Engineer: The target is a putative quinol monooxygenase from Vibrio, possibly just one domain of it: MYAVIVNFDIVPDEFDAFLPQMKANANASLQEPQCEQFDVCWNEGENTVFLYELYHSEEAFQFHLETAHFKHFNETTHHMISGKRITCFSQVHQNTRSDNS

The starting binder is this nanobody: EVQLVESGGGLVQAGGSLRLSCAASGRTFGILWMGWFRQAPGKERTFVARIESYGGSTYYADSVKGRFTISRDNAKNTVYLQMNSLKPEDTAIYYCAALSYGVGRPSKEYWGQGTQVTVSS

How does it sit?

Analyst: Every structure here is computed, and every verdict on binding comes from a prediction, not a measurement. Numbering runs sequentially along each chain, without an antibody scheme.

The binder's CDR3 lies along a target strand. Its Gly102 and Gly104 form backbone hydrogen bonds with target Cys88, while its Ser107 rests on target Ile86 and bonds to that backbone through both main chain and side chain. Binder Tyr101 hydrogen-bonds to target Glu58 and Gln62 and packs against Phe61 and Cys88. CDR2 covers a helical surface: Tyr54 bonds to target Gln62 and lies against Gln62, Leu65 and Glu66, and Tyr59 meets target Asn74, Glu75 and His78.

Engineer: With that as the baseline, what does Y54F+S107R do?

Analyst: Predicted binding is weaker. Binder position 54 gives up the hydroxyl that bonds to target Gln62, and a long cation replaces the small serine beside target Ile86. The variant has no reliable pose, and neither substitution can be blamed individually.

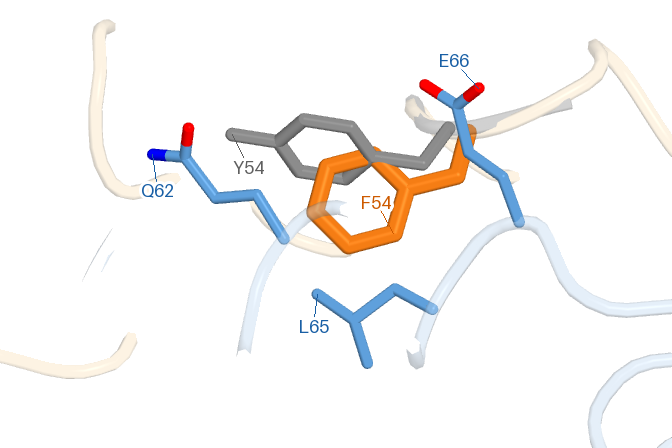
Y54F near target Gln62, Leu65 and Glu66, with the variant laid onto the earlier pose; the old side chain is gray, the new one orange and target residues blue. These views use one predicted model apiece and draw its polar contacts as dashes; the text goes by what most predictions agree on, which may be fewer bonds.

Engineer: What about R50N+S107V?

Analyst: It is a poorer predicted binder, and its placement is uncertain. Binder Arg50 only grazes target Asn74 and His78 in the baseline. Valine at 107 cannot make serine's side-chain bond to the target backbone, which may matter, though the pair leaves the cause open.

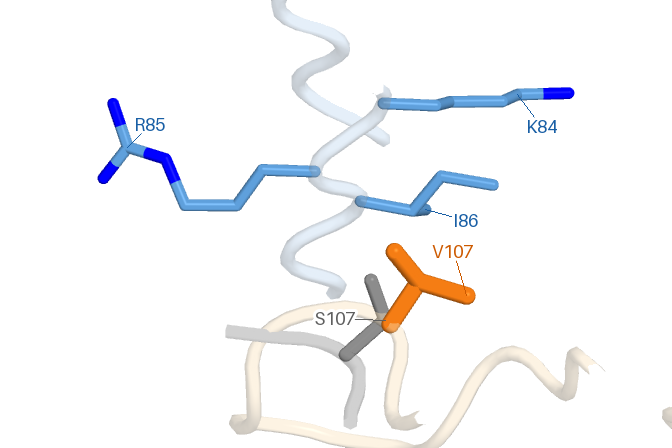
S107V beside target Lys84, Arg85 and Ile86.

Engineer: And S107W alone?

Analyst: That is computed to be unfavorable. There is no dependable pose to inspect, but this variant isolates binder position 107. I infer that a bulky indole is a poor substitute for a small hydroxyl so close to the backbone of target Ile86.

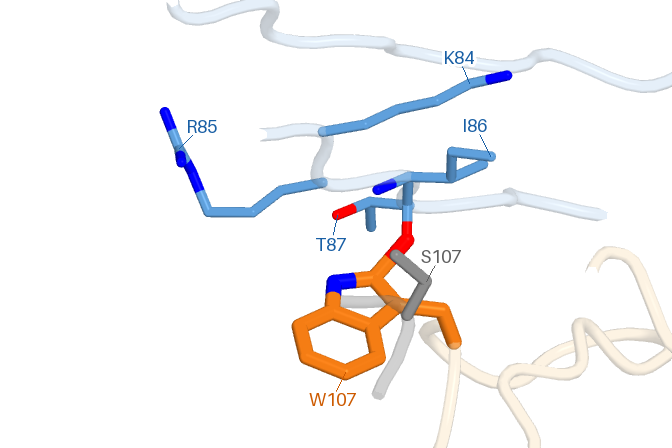
S107W with target Lys84, Arg85, Ile86 and Thr87.

Engineer: How does Y54W+S107N fare?

Analyst: Predicted binding is reduced, again without a trustworthy pose. Tryptophan enlarges the binder ring facing target Gln62, Leu65 and Glu66. Asparagine keeps binder position 107 polar, but has a different reach from serine. Either could be responsible.

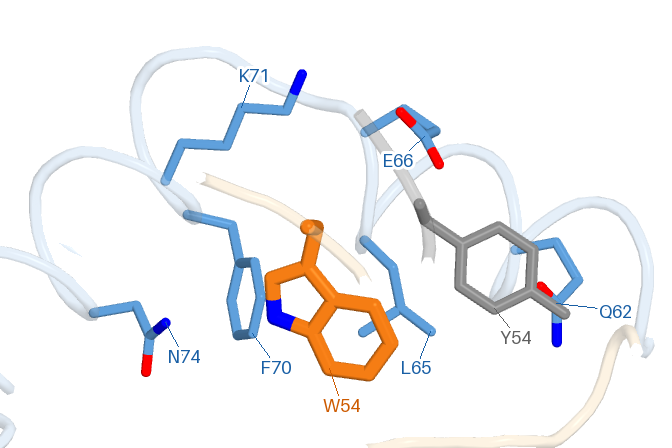
Y54W among target Gln62, Leu65, Glu66, Phe70, Lys71 and Asn74.

Engineer: What happens with R105E+S107I?

Analyst: The pair gives weaker predicted binding. It reverses the charge of binder Arg105, which only brushes target Ile86 and Thr87, and trades the Ser107 hydroxyl for a branched hydrocarbon. The complex is too uncertain to show new contacts or separate the effects.

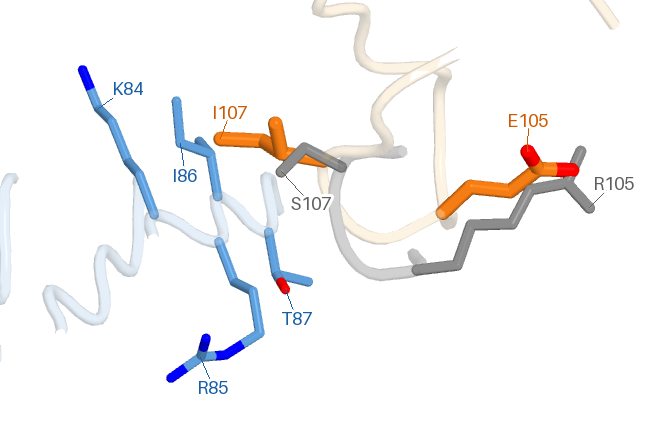
S107I and R105E near target Lys84, Arg85, Ile86 and Thr87, with the variant laid onto the earlier pose.

Engineer: What does Y101H do?

Analyst: It makes a poorer predicted binder, with no settled position on the target. Binder Tyr101 combines ring packing on target Phe61 and Cys88 with hydrogen bonds to Glu58 and Gln62. Histidine can hydrogen-bond too, but is probably too short to do both jobs.

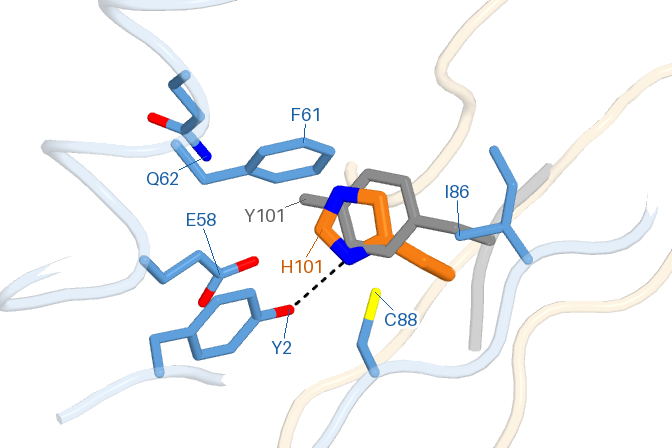
Y101H among target Tyr2, Glu58, Phe61, Gln62, Ile86 and Cys88.

Engineer: How about Y59K+P106S?

Analyst: Predicted binding is essentially unchanged. Binder Lys59 just skims target His78, giving up tyrosine's broader packing, while Ser106 stays as peripheral as proline. Elsewhere, binder Arg27 gains a salt bridge to target Glu58 as Tyr101 loses its bond there, and Tyr54 shifts from target Gln62 toward Phe70 and Asn74. Gains and losses may cancel, and the baseline stays.

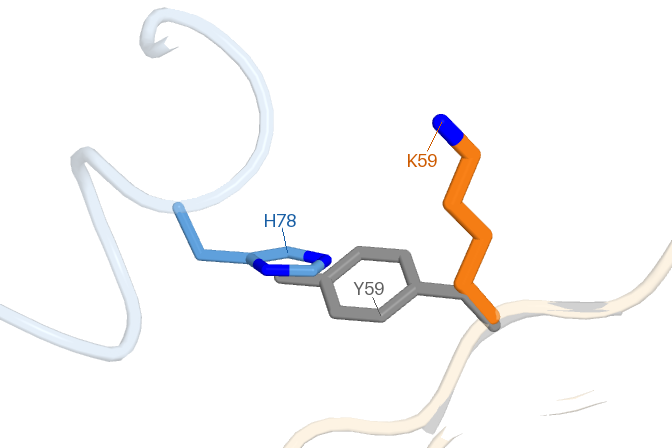
Y59K beside target His78, with the old binder laid onto the new pose.

Engineer: And L32Q+V103T?

Analyst: That combination is computed to be unfavorable and yields no credible pose. Binder Leu32 lightly touches target Leu65 and Ile86, and Val103 does the same with target Tyr2, Cys88 and Ser90. Adding polarity near these largely nonpolar surfaces may be costly, at either position or both.

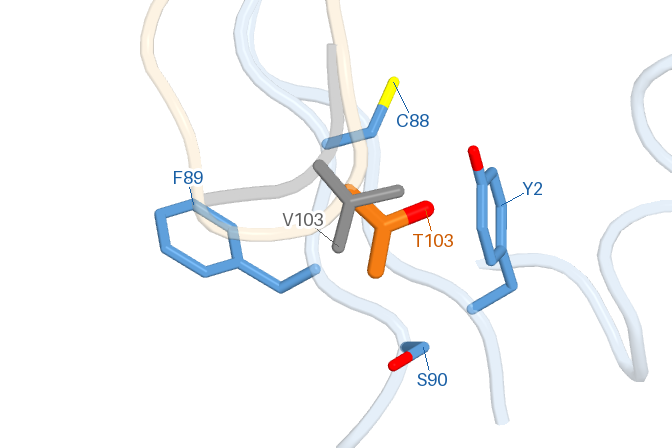
V103T near target Tyr2, Cys88, Phe89 and Ser90.

Engineer: Does E52S change anything?

Analyst: Predicted binding stays about level. Binder Glu52 has only a glancing contact with target Asn74, and the shorter serine has no lasting contact at all. The acid seems to contribute little, and the substitution is not kept.

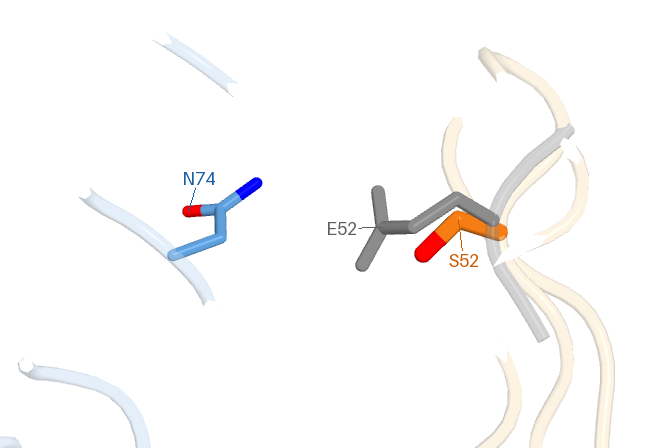
E52S near target Asn74.

Engineer: What comes of L99Y?

Analyst: Predicted binding is much stronger. Binder Leu99 makes no consistent contact, whereas tyrosine reaches the backbone of target Lys84 with a hydrogen bond. A longer side chain with a polar tip plausibly gives CDR3 another anchor on the strand. Binder Arg27 also gains a salt bridge to target Glu58, while Tyr59 comes off target Asn74. This becomes the baseline.

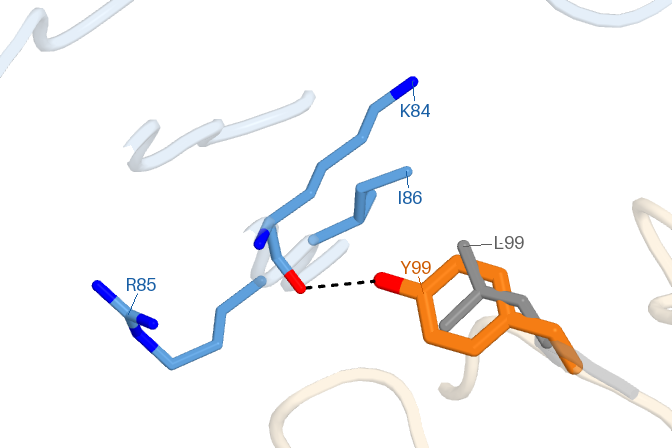
L99Y beside target Lys84, Arg85 and Ile86.

Engineer: On that baseline, what about R50Y+P106H?

Analyst: It is a far poorer predicted binder. Before and after, binder position 50 only grazes target His78, and position 106 only grazes target Ile86 and Thr87, so the contacts don't explain it. Losing proline's rigidity or disturbing the nanobody's own packing are possibilities.

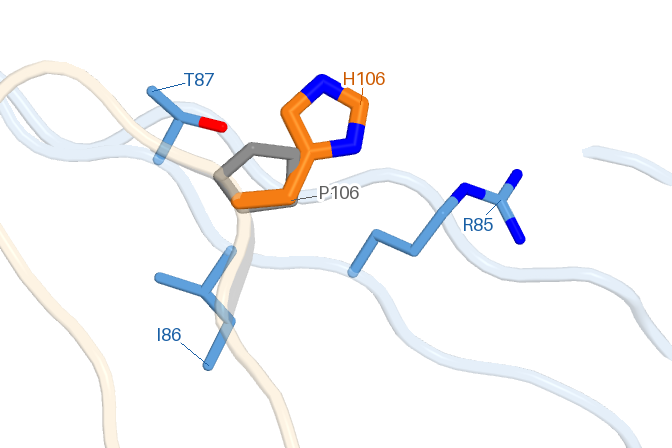
P106H near target Arg85, Ile86 and Thr87.

Engineer: And Y54F by itself?

Analyst: Predicted binding is improved, and the substitution is carried forward. Binder Phe54 keeps the packing on target Gln62, Leu65 and Glu66 without the hydroxyl's bond. Binder Phe29 now rests against Gln62 and hydrogen-bonds to it through its own backbone, which may compensate. The earlier variant with Y54F also had S107R and lacked Tyr99, so it did not test this substitution cleanly.

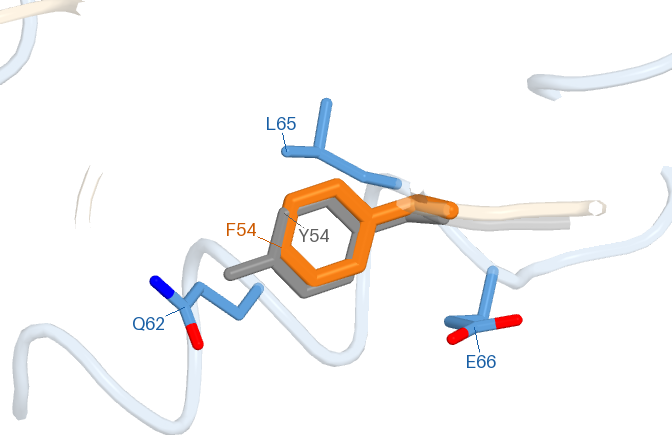
Y54F against target Gln62, Leu65 and Glu66.

Engineer: What does G30R+R105E do?

Analyst: The pair is computed to be favorable and joins the baseline. Binder Gly30 has no stable contact, but arginine there forms a salt bridge with target Glu58. Binder Arg27 loses its own bridge to that acid, and Phe29 stops packing on target Glu58 and Gln62. Binder Glu105, like the arginine it replaces, hardly touches target Ile86 and Thr87. The new bridge is a tempting explanation, but this variant cannot divide the credit.

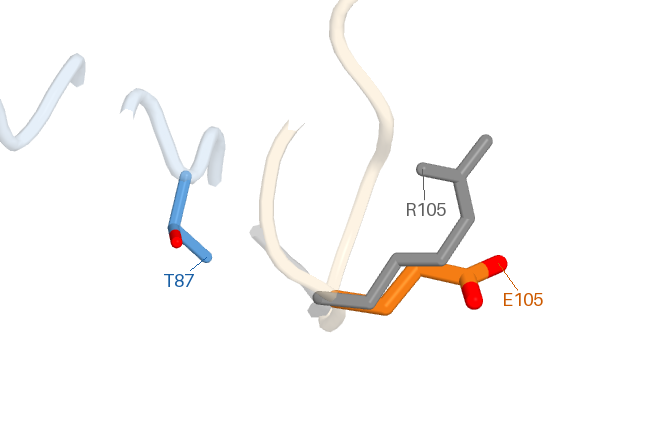
R105E near target Thr87.

Engineer: How does F29W+V103L compare?

Analyst: It is a better predicted binder, and both substitutions are kept. Binder Trp29 retains the backbone bond to target Gln62. Binder Leu103 packs against target Tyr2, Cys88 and Ser90, which valine only brushes. Leucine's extra reach may fill that patch better, although a contribution from tryptophan cannot be excluded.

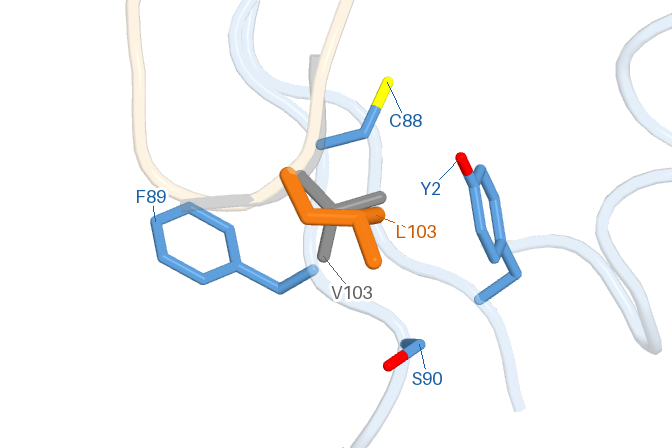
V103L with target Tyr2, Cys88, Phe89 and Ser90.

Engineer: What about G104R?

Analyst: Predicted binding is much weaker. The backbone hydrogen bond from binder Gly104 to target Cys88 disappears, and arginine makes only faint contact with target Thr87 and Cys88. Binder Leu103 gains packing on target Phe89, apparently too little to compensate. Glycine probably permits a close approach or backbone shape that arginine cannot match.

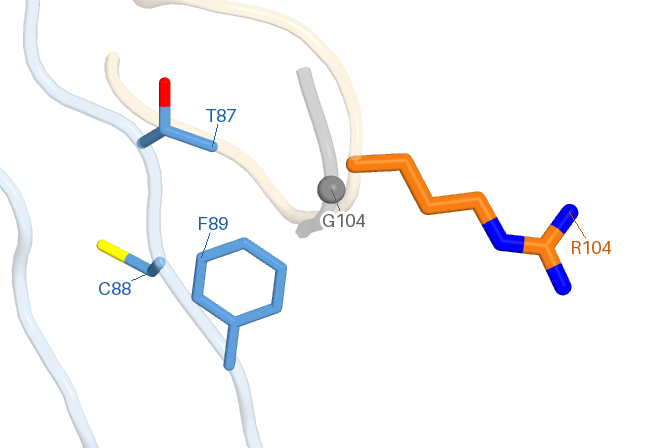
G104R beside target Thr87, Cys88 and Phe89.

Engineer: And R30E+S57Q?

Analyst: Predicted binding is reduced. The salt bridge from binder position 30 to target Glu58 gives way to neighboring negative charges. Binder Gln57 gains a hydrogen bond to target Glu75, which serine scarcely reaches, and Leu103 shifts from target Ser90 to Phe89. Repulsion is the likeliest cause, though the substitutions are not tested apart.

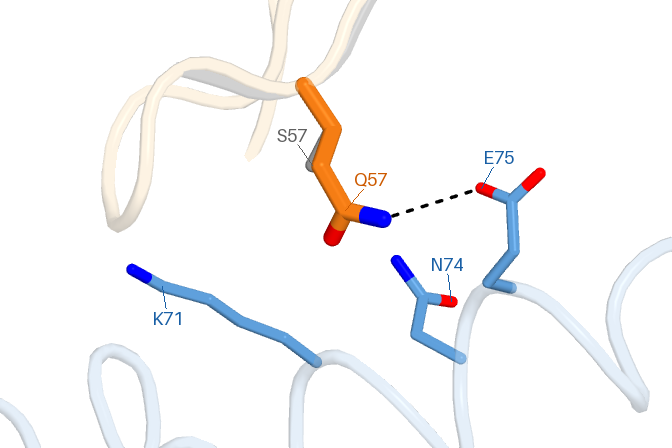
S57Q near target Lys71, Asn74 and Glu75.

Engineer: How does S107F fare?

Analyst: It is computed to be strongly unfavorable. Binder Phe107 keeps the main-chain bond to target Ile86, but loses serine's side-chain bond and its packing there, leaning on target Arg85 instead. Serine's small size and hydroxyl seem to suit this spot, which fits every replacement tried at that position.

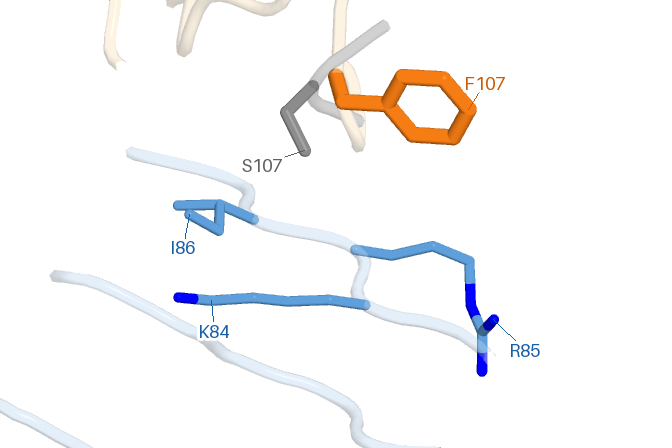
S107F beside target Lys84, Arg85 and Ile86.

Engineer: What does Y101F do?

Analyst: Predicted binding is greatly reduced. The binder's ring still packs on target Phe61, Ile86 and Cys88, but loses the hydrogen bonds to Glu58 and Gln62 and the packing on Glu58. Binder Trp29 also loses its bond to Gln62, while gaining contact with Glu58, and binder Glu52 bonds to target Asn74. Together with the histidine result, this suggests that position 101 needs both the ring and its hydroxyl.

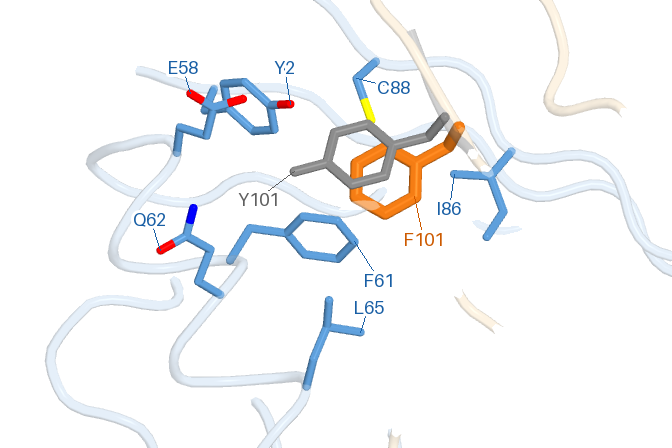
Y101F among target Tyr2, Glu58, Phe61, Gln62, Leu65, Ile86 and Cys88.

Engineer: And Y59A+Y99R?

Analyst: Predicted binding is about the same, so the baseline stays. Binder Ala59 drops tyrosine's packing on target His78, while Arg99 preserves the hydrogen bond to the backbone of target Lys84. Unless the effects offset each other, position 59 matters little, and position 99 needs a long hydrogen-bond donor more than a ring.

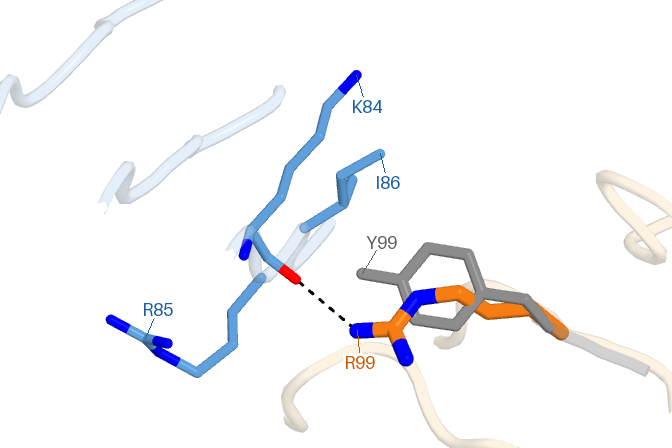
Y99R beside target Lys84, Arg85 and Ile86.

Engineer: Which design comes out best overall?

Analyst: The one carrying F29W+G30R+Y54F+L99Y+V103L+R105E. It is a far better predicted binder than the start, and its interface is modelled with confidence.

Its sequence is: EVQLVESGGGLVQAGGSLRLSCAASGRTWRILWMGWFRQAPGKERTFVARIESFGGSTYYADSVKGRFTISRDNAKNTVYLQMNSLKPEDTAIYYCAAYSYGLGEPSKEYWGQGTQVTVSS

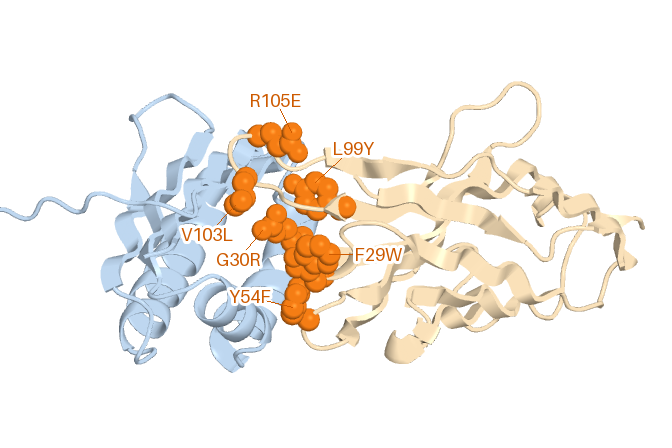
The whole final complex, with the target pale blue, the binder pale orange and side chains that differ from the start as orange spheres.

Engineer: So what does this target want from a binder?

Analyst: The predictions favor a CDR3 that lies close along the target strand from Lys84 to Cys88. Binder Gly102 and Gly104 pair with the Cys88 backbone, though only Gly104 is tested, and Ser107 fits against Ile86. Binder position 99 does well with a long donor that reaches the Lys84 backbone: tyrosine, or apparently arginine. Binder Tyr101 links strand and helix, with its ring on target Phe61, Ile86 and Cys88 and its hydroxyl at Glu58 and Gln62.

Around that core, the predictions favor phenylalanine at binder position 54, against target Gln62, Leu65 and Glu66. On evidence from paired substitutions, they also favor arginine at 30 opposite target Glu58 and leucine at 103 against target Tyr2, Cys88 and Ser90, with the backbone of Trp29 bonding to target Gln62. Binder positions 52 and 59 look tolerant.

They argue against bulk at binder positions 104 and 107, removing the Tyr101 hydroxyl, and probably placing an acid beside target Glu58. Light contact is no guarantee of freedom either, since changing binder Arg50 and Pro106 together sharply weakens predicted binding.